# A nanobody on a response regulator: reading the interface residue by residue

## The starting design and how it sits

What is the target? It is a response regulator from Mucilaginibacter gynuensis, possibly one domain of a longer protein. Proteins of this family typically switch state when an aspartate is phosphorylated.

Target sequence: MCRVIVIDDNPMDHLIMRKTLERFDIFHDALFSFSGEAIIAFLEECYDEPAVLPDLIFLDLNMPFSGRAFLQHMEVLYKSLHKQPAIYILSSSIDPADKELVNAYEFVKDFLVKPVSTEALFFIESAYRSEKRLAS

What is the binder? It is a nanobody of 117 residues, numbered here sequentially along the chain.

Starting design: QVQLAESGGGLVQPGGSLRLSCSASGGFDSFFRTGWYRQAPGKQRELVASIGKRRRDRTNYADSVKGRFTISRDNVEKRVYLEMNNLKPEDTAVYYCNALNIEGKYWGQGTQVTVSS

The two are predicted to dock like this:
Amino acid sequence: MCRVIVIDDNPMDHLIMRKTLERFDIFHDALFSFSGEAIIAFLEECYDEPAVLPDLIFLDLNMPFSGRAFLQHMEVLYKSLHKQPAIYILSSSIDPADKELVNAYEFVKDFLVKPVSTEALFFIESAYRSEKRLAS
Amino acid sequence: QVQLAESGGGLVQPGGSLRLSCSASGGFDSFFRTGWYRQAPGKQRELVASIGKRRRDRTNYADSVKGRFTISRDNVEKRVYLEMNNLKPEDTAVYYCNALNIEGKYWGQGTQVTVSS
């Protein structure tokens, strides 16, 4: 099962993503957070428990605990996690500086414009299943 | 909607003791970490003690309170406690209960602790 956490401080964006995931039965039981700081604390608390650590994180950049700050903390924490998540950045616009984050962090897989399309979600799920098959 | 409520604050003399209590609507089962912060006048809010839920209760204390304060969790009573012993004037502050779950961070309204002769 793919464990997904969506981090975004906007309740409407949570609702849109939640409804999309429910409608198409993709990433079942995805968890939604308003706080990158809370998720960093969660990862630190559970660093040695692959069963509860996320496989994928969808990360909004524009939050009070900014998405950029999240990535900086993740860079320090990443190697210590017993299961390492792939991160997909969410943005409301195409900003070259935000897209460069894919190149800045090896754990950042892609940049996505909100609202995230079902095509993008299915592609990401397919990529996850391919990675899981190779690792087993 | 999560609601945290503190109690047990008050006025006490140096060397005295207090026990703070925090309750959460619906209990603490959804939180992976709970704790106490404090804020003295003119100062920033600082961590005092925290306790985790996972494999076993994992506690963390500020250096200034080690050996004097004890955090604990009672899942039956649905409360988190801070036992404060050998209190000093510098412990005077508003004490806030804090809890973290996947959704976010939650705070109580605070309870005043005053250590004065």
């Amino acid at each position: 099962m793919c464990r997904v956490i969506v981090i975004d401080d906007n309740p409407m964006d949570h609702l849109i993503m939640r409804k999309t995931l429910e409608r198409f039965d993709i990433f079942h039981d995805a968890l939604f957070s308003f706080s990158g700081e809370a998720i960093i604390a969660f990862l630190e608390e559970c660093y040695d428990e692959p069963a509860v650590l996320p496989d994928l994180i969808f990360l909004d950049l524009n939050m009070p605990f900014s998405g950029r700050a999240f990535l900086q903390h993740m860079e320090v924490l990443y190697k210590s996690l017993h299961k390492q998540p792939a991160i997909y950045i969410l943005s409301s616009s195409i900003d070259p500086a935000d897209k460069e984050l894919v190149n800045a962090y090896e754990f950042v897989k892609d940049f996505l414009v909100k609202p995230v399309s079902t095509e993008a979600l299915f592609f990401i799920e397919s990529a996850y299943r391919s990675e899981k098959r190779l690792a087993s | 909607q999560v609601q945290l409520a503190e109690s047990g604050g008050g006025l006490v003399q140096p060397g005295g003791s207090l026990r703070l209590s925090c309750s959460a609507s619906g209990g603490f089962d959804s939180f992976f970490r709970t704790g106490w912060y404090r804020q003295a006048p003119g100062k920033q809010r600082e961590l005092v003690a925290s306790i985790g839920k996972r494999r076993r209760d994992r506690t963390n204390y500020a250096d200034s309170v080690k050996g004097r304060f004890t955090i604990s969790r009672d899942n039956v009573e649905k409360r988190v406690y801070l036992e404060m012993n050998n209190l000093k004037p510098e412990d005077t502050a508003v004490y806030y209960c804090n809890a973290l779950n996947i959704e976010g961070k939650y705070w109580g309204q605070g309870t005043q602790v005053t250590v004065s002769s």

How does it sit? All three of its loops meet one patch of the target: a helix running through Ala38, Ala41, Phe42 and Glu45, the neighboring strand at Leu31 to Ser33, and the loops beside them. From CDR1, the binder's Phe32 lies on target Ala41, Phe42 and Glu45, while Arg33 forms a salt bridge with Glu45. From CDR2, Arg54 pairs with target Glu49 and rests on Glu45 and Cys46, and Arg55 pairs with Asp48. From CDR3, Ile102 fills a greasy spot made by target Leu31, Ile39 and Phe42, and its backbone hydrogen-bonds to Ser33. Glu103 makes backbone hydrogen bonds to target Ser33 and Phe34 and leans on Phe34, and Lys105 pairs with Glu37.

How far can this be trusted? Structures and outcomes alike are computed; they are plausible, but nothing here has been measured.

## Glycine 52 in CDR2 and the tip of CDR3

What happens if the small Gly52 becomes a large aromatic residue, G52Y? The glycine only grazes target Glu45. The candidate scores below the baseline, which stays unchanged. In the model, Tyr52 reaches target Ala41 and Glu44, with a hydrogen bond to Glu44, but Arg33 loses its salt bridge with Glu45, Arg54 loses Cys46 and Ile102 loses Leu31. The likely reason is size: a bulky ring here seems to disturb its neighbors.

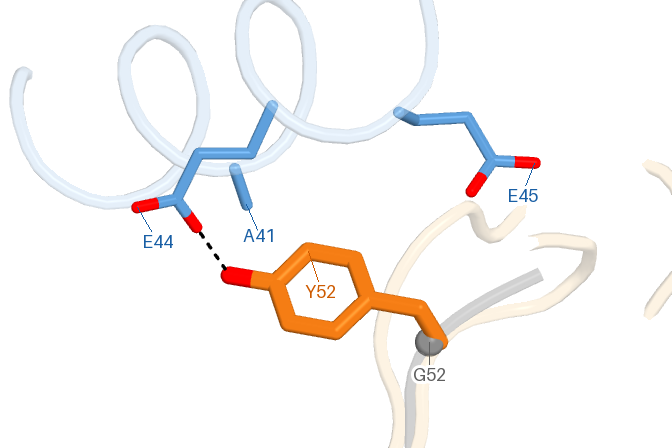
The mutation G52Y, with the old binder laid onto the new pose: old side chain gray, new one orange, target residues Ala41, Glu44 and Glu45 blue. Dashes in these pictures mark polar contacts in a single prediction; some don't hold up in repeat predictions, and the text doesn't count them.

Can Gly52 take a positive charge while Ile102 takes a ring, as in G52K with I102F? Gly52 has almost no contact to lose, whereas Ile102 sits among target Leu31, Ile39 and Phe42. This candidate falls far behind in the prediction, and the baseline holds. Neither new residue is placed reliably enough to read its contacts. Phenylalanine may be too large for the isoleucine's spot, but the two mutations come together, so the blame cannot be assigned.

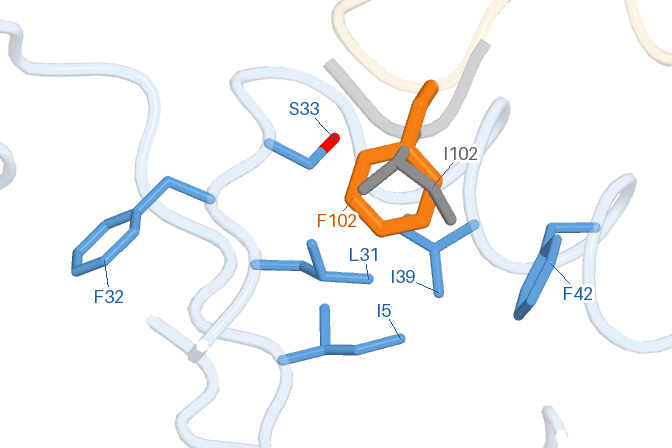
The mutation I102F, near target residues Leu31, Ile39 and Phe42.

What if the CDR3 tip changes at two places, L100F and I102T? Leu100 merely brushes target Ala41, and Ile102 is the residue in the greasy spot. The pair is predicted to be damaging, though not drastically, and is set aside. Phe100 gains contact with target Ala38 and Ala41, Arg33 gains a salt bridge with Glu44, and Thr102 keeps every contact listed for the isoleucine. The contact list therefore does not explain the loss; threonine's greater polarity in a greasy spot is one possible cause.

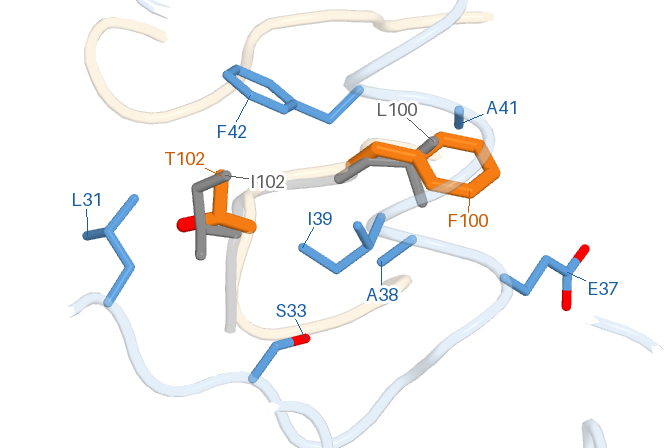
The mutations L100F and I102T, near target residues Leu31, Ala38, Ile39, Ala41 and Phe42.

How does G52N fare alongside E103Y? Gly52 has its faint touch on target Glu45, and Glu103 holds Ser33 and Phe34 through backbone hydrogen bonds while resting on Phe34. The candidate comes out behind, so neither mutation is kept. Asn52 does gain a hydrogen bond to Glu45, but Tyr103 retains only the backbone bond to Phe34, and the binder's Phe32 loses its contact with Glu45. The weakened hold around position 103 may outweigh the gain at 52, though the pair cannot separate them.

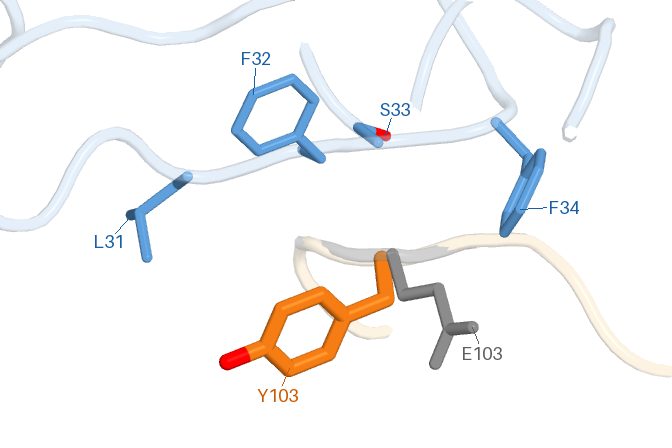
The mutation E103Y, near target residues Ser33 and Phe34.

## The CDR1 pair, Phe32 and Arg33

Is the side chain of Arg33 needed, or will R33G do? The arginine forms a salt bridge with target Glu45. Without it, the candidate scores below the baseline, which is retained. The model no longer places Gly33 with any certainty. Glycine has no charge to offer the glutamate, which probably accounts for the predicted loss.

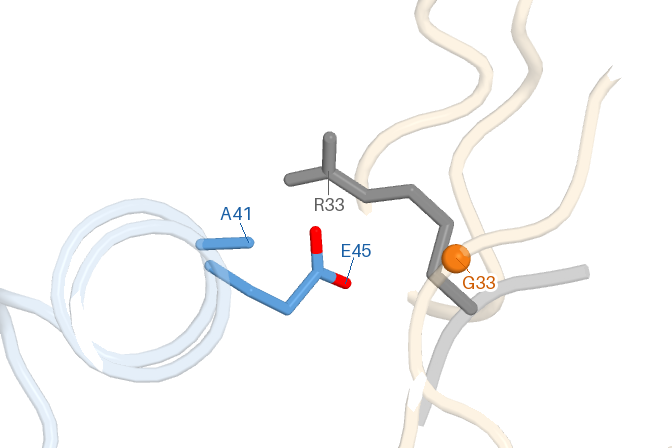
The mutation R33G, near target residues Ala41 and Glu45.

Does a single added hydroxyl matter at the neighboring position, F32Y? Phe32 lies against target Ala41, Phe42 and Glu45. The mutation is predicted to be damaging, and phenylalanine remains. Tyr32 has no dependable position in the model, so there are no new contacts to compare. Tyrosine keeps the aromatic ring but is more polar, which may suit the greasy Ala41 and Phe42 less well.

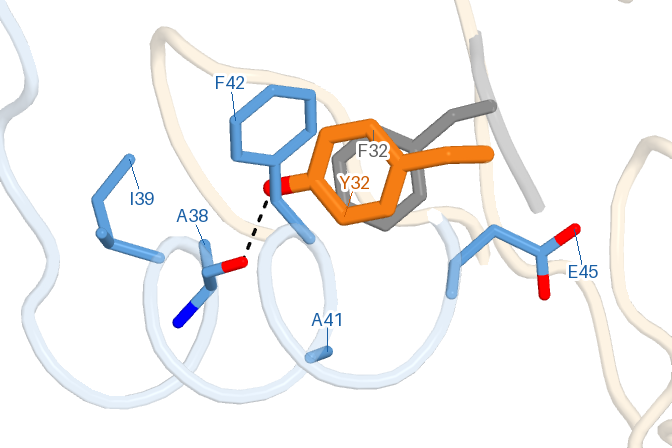
The mutation F32Y, near target residues Ala41, Phe42 and Glu45.

## The CDR2 arginines and the rest of CDR3

Can a greasy side chain replace Arg54 if Glu103 also changes, as in R54I with E103Y? Arg54 pairs with target Glu49 and rests on Glu45 and Cys46; Glu103 has its backbone bonds to Ser33 and Phe34. The double mutant lands below the baseline and is dropped. Ile54 finds Cys46, Glu49 and Val52, but Tyr103 now touches only Ser33, and Lys105 loses its contact with Glu37. Loss of the arginine's charge beside an acidic residue may contribute, although the mutations are not separated.

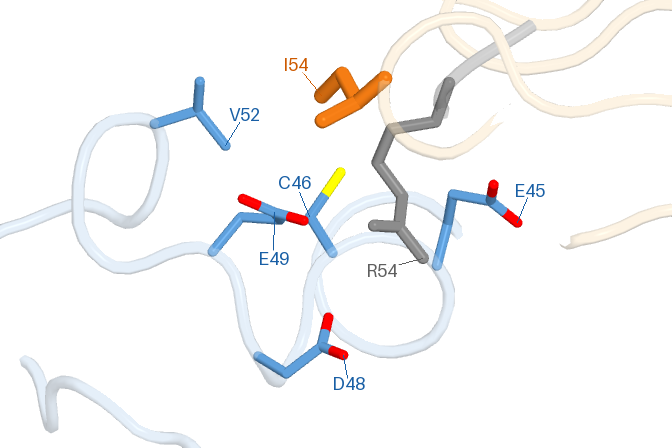
The mutation R54I, near target residues Glu45, Cys46, Glu49 and Val52.

What does E103L do on its own? The contacts at stake are again the backbone hydrogen bonds to target Ser33 and Phe34 and the packing on Phe34. The answer is a large predicted loss, and Glu103 stays. The pose around Leu103 is too uncertain to interpret. Leucine swaps a charged side chain for a greasy one, but the known contacts, mostly backbone ones, do not show why that costs so much.

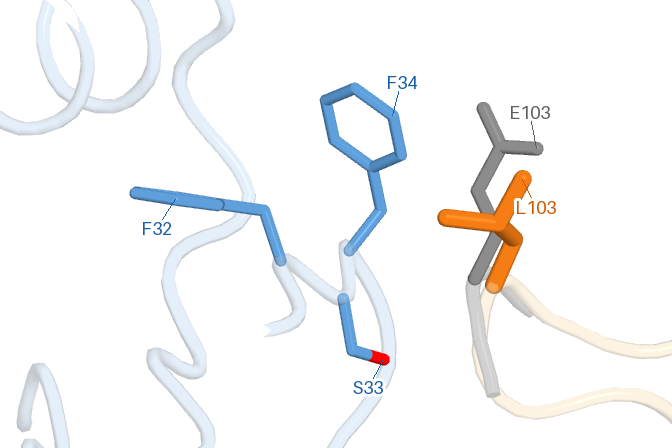
The mutation E103L, near target residues Ser33 and Phe34.

Does it matter if Lys53 becomes shorter and uncharged, K53T? The lysine makes only slight contact with target Glu45. Here the candidate comes out ahead in the prediction, so Thr53 joins the baseline. Its contact with Glu45 is just as slight as before, and the interface offers no explanation for the gain.

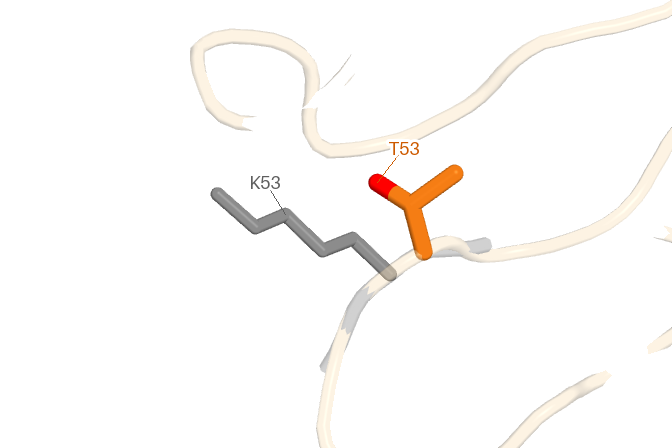
The mutation K53T, with no target residue close enough to be drawn.

And what if Gly104 gains an acidic side chain, G104D, on top of Thr53? The glycine lies at the edge of target Ser33, Ser35 and Ala38, in light contact only. The mutation is predicted to be advantageous, and Asp104 is carried forward with Thr53. The aspartate makes similarly light contact, now with Phe34, Ser35 and Ala38. So small a shift does not account for the improvement.

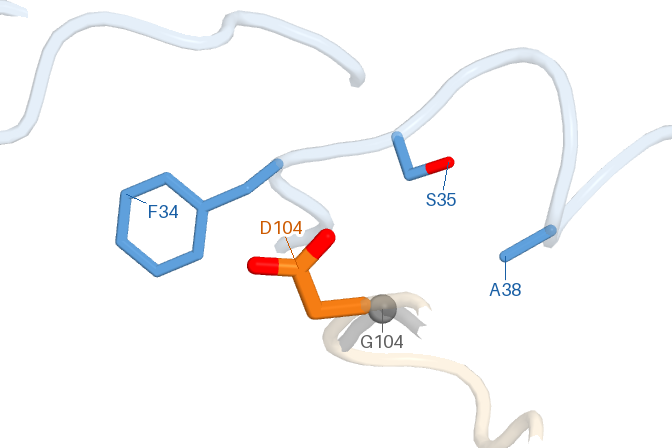
The mutation G104D, near target residues Phe34, Ser35 and Ala38.

Can Arg55 give up its charge, R55L? In the current baseline it forms salt bridges with target Asp48 and Glu49. The candidate ranks behind, and the arginine is kept. Leu55 still lies against Glu49, but both salt bridges are gone, and Arg54 loses its contact with Cys46. A greasy side chain is probably a poor match for two acids.

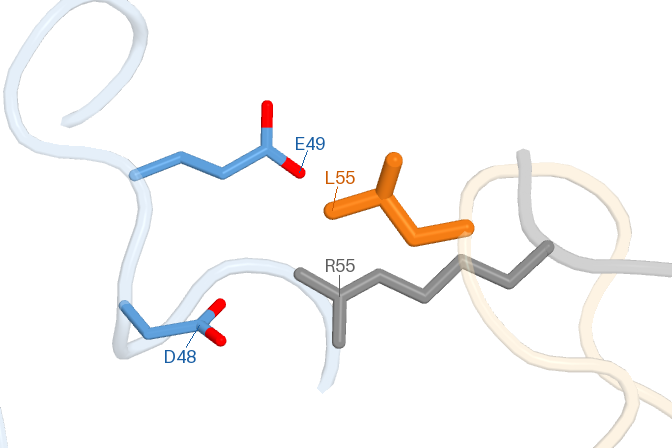
The mutation R55L, near target residues Asp48 and Glu49.

What if two CDR3 positions become serine together, N101S and K105S? Asn101 barely meets target Ala38, while Lys105 has a salt bridge with Glu37 to lose. The double mutant scores above the baseline, and both serines are adopted beside Thr53 and Asp104. Ser101 sits much as the asparagine did, and Ser105 only skims Ser35 and Ala38. The contacts do not explain a gain that comes with a lost salt bridge, and the pair leaves open which serine helps.

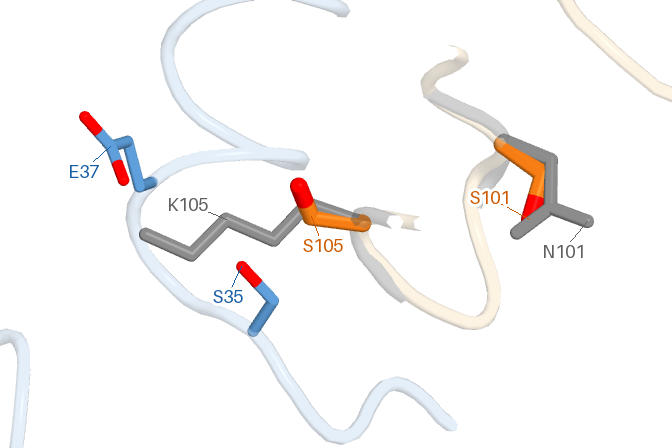
The mutations N101S and K105S, near target residues Ser35 and Glu37.

## Back along CDR2

How does Gly52 respond to a much smaller change, G52S? As before, the glycine just reaches target Glu45. The mutation is predicted to be tolerated: the score is about level, and the baseline keeps its glycine. Ser52 gains a hydrogen bond to Glu45, Arg54 touches Glu45, Arg55 pairs with Asp48 and Arg58 pairs with Glu45, while Arg56 lets go of Asp48. Serine is small enough to fit, and the exchanged contacts may roughly cancel.

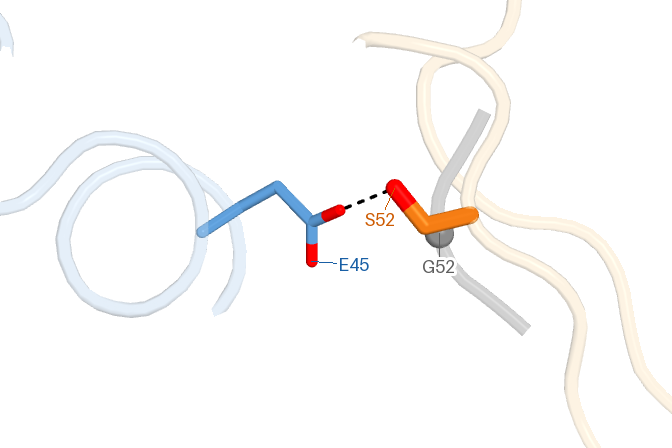
The mutation G52S, near target residue Glu45.

Is Arg56 as demanding as its neighbor Arg55, or does R56N pass? Arg56 forms a salt bridge with target Asp48. The prediction barely moves, and the baseline stays as it is. Asn56 has no lasting contact with the target, but Arg58 gains a salt bridge with Glu45. That new charge pairing may make up for the lost one.

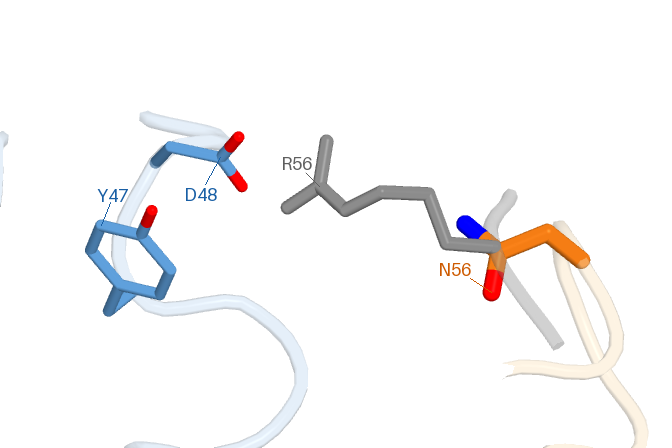
The mutation R56N, near target residues Tyr47 and Asp48.

## The floor of CDR3

Can the recently adopted residues change again, S101V with D104H? Ser101 has only a marginal contact with target Ala38, and Asp104 rests on Phe34. This candidate drops far below the baseline, so Ser101 and Asp104 remain. Neither replacement has a trustworthy position in the model. The double mutation removes a small polar residue and an acidic one at once, and which change does the harm is unknown.

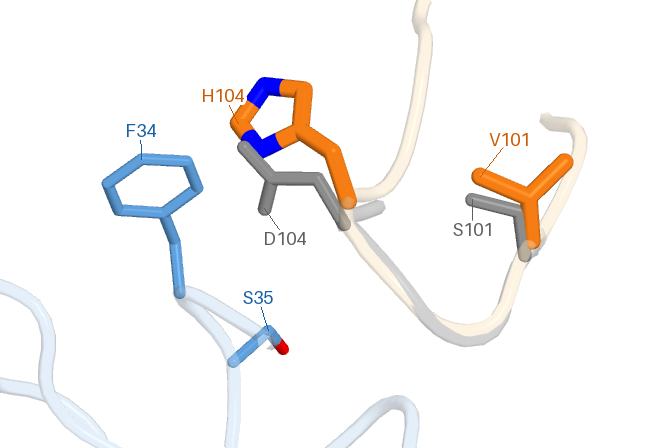
The mutations S101V and D104H, near target residues Phe34 and Ser35.

What if Ile102 alone becomes acidic, I102D? It fills the spot between target Leu31, Ile39 and Phe42, with a backbone hydrogen bond to Ser33. The mutation is predicted to be severely damaging, and isoleucine stays. The model cannot settle Asp102 into a clear position. A negative charge is a poor match for three greasy residues, which is the likely reason.

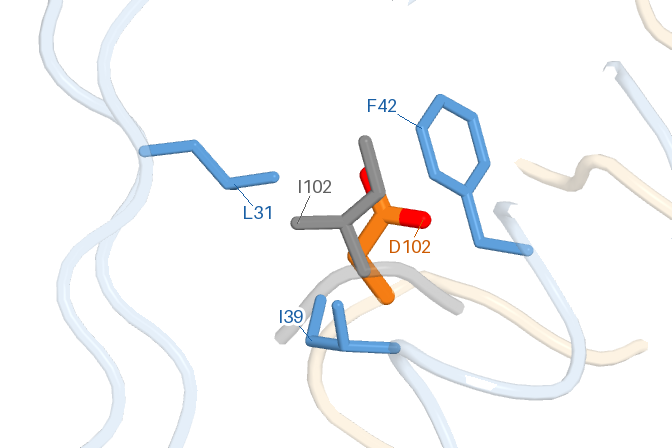
The mutation I102D, near target residues Leu31, Ile39 and Phe42.

Which design is the overall best? It is the starting nanobody with K53T, G104D, N101S and K105S, and it is predicted to be far better than the start.

Final design: QVQLAESGGGLVQPGGSLRLSCSASGGFDSFFRTGWYRQAPGKQRELVASIGTRRRDRTNYADSVKGRFTISRDNVEKRVYLEMNNLKPEDTAVYYCNALSIEDSYWGQGTQVTVSS

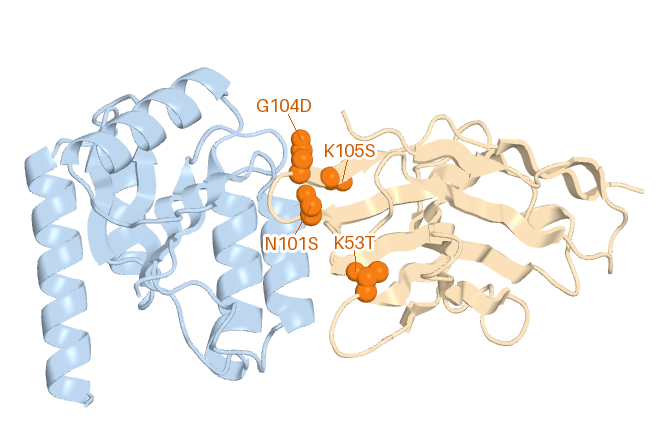
The whole final complex, target pale blue and binder pale orange, with the side chains that differ from the start as orange spheres.

## What this target wants from a binder

Which position matters most in the greasy center? The predictions favor isoleucine at 102, against target Leu31, Ile39 and Phe42. Aspartate alone is strongly disfavored; phenylalanine and threonine also appear in losing candidates, but only with partner mutations. Nearby, Phe32 is preferred over tyrosine.

Where does positive charge help? The target offers acids at Glu45, Asp48 and Glu49. Arg33 and Arg55 each look worth keeping, since replacing either one alone lowers the prediction. Arg54 probably belongs with them, though it is tested only in a pair. Arg56 looks replaceable by asparagine.

Which positions call for restraint? Position 52 favors something small: glycine and serine score alike, tyrosine loses, and lysine and asparagine lose only in combinations. Glu103 is best left alone, since leucine costs a great deal and tyrosine appears in two losing pairs, though the contacts do not say why.

What about the edges? Thr53 and Asp104 each help in the prediction, as do Ser101 and Ser105 together, without clear support from the contacts. Predicted gains can thus come from residues that hardly touch the target, and even the salt bridge to Glu37 proves dispensable in that pairing. What the predictions warn against is a charge in the greasy center, bulk at position 52, and the loss of Arg33 or Arg55 beside the acids.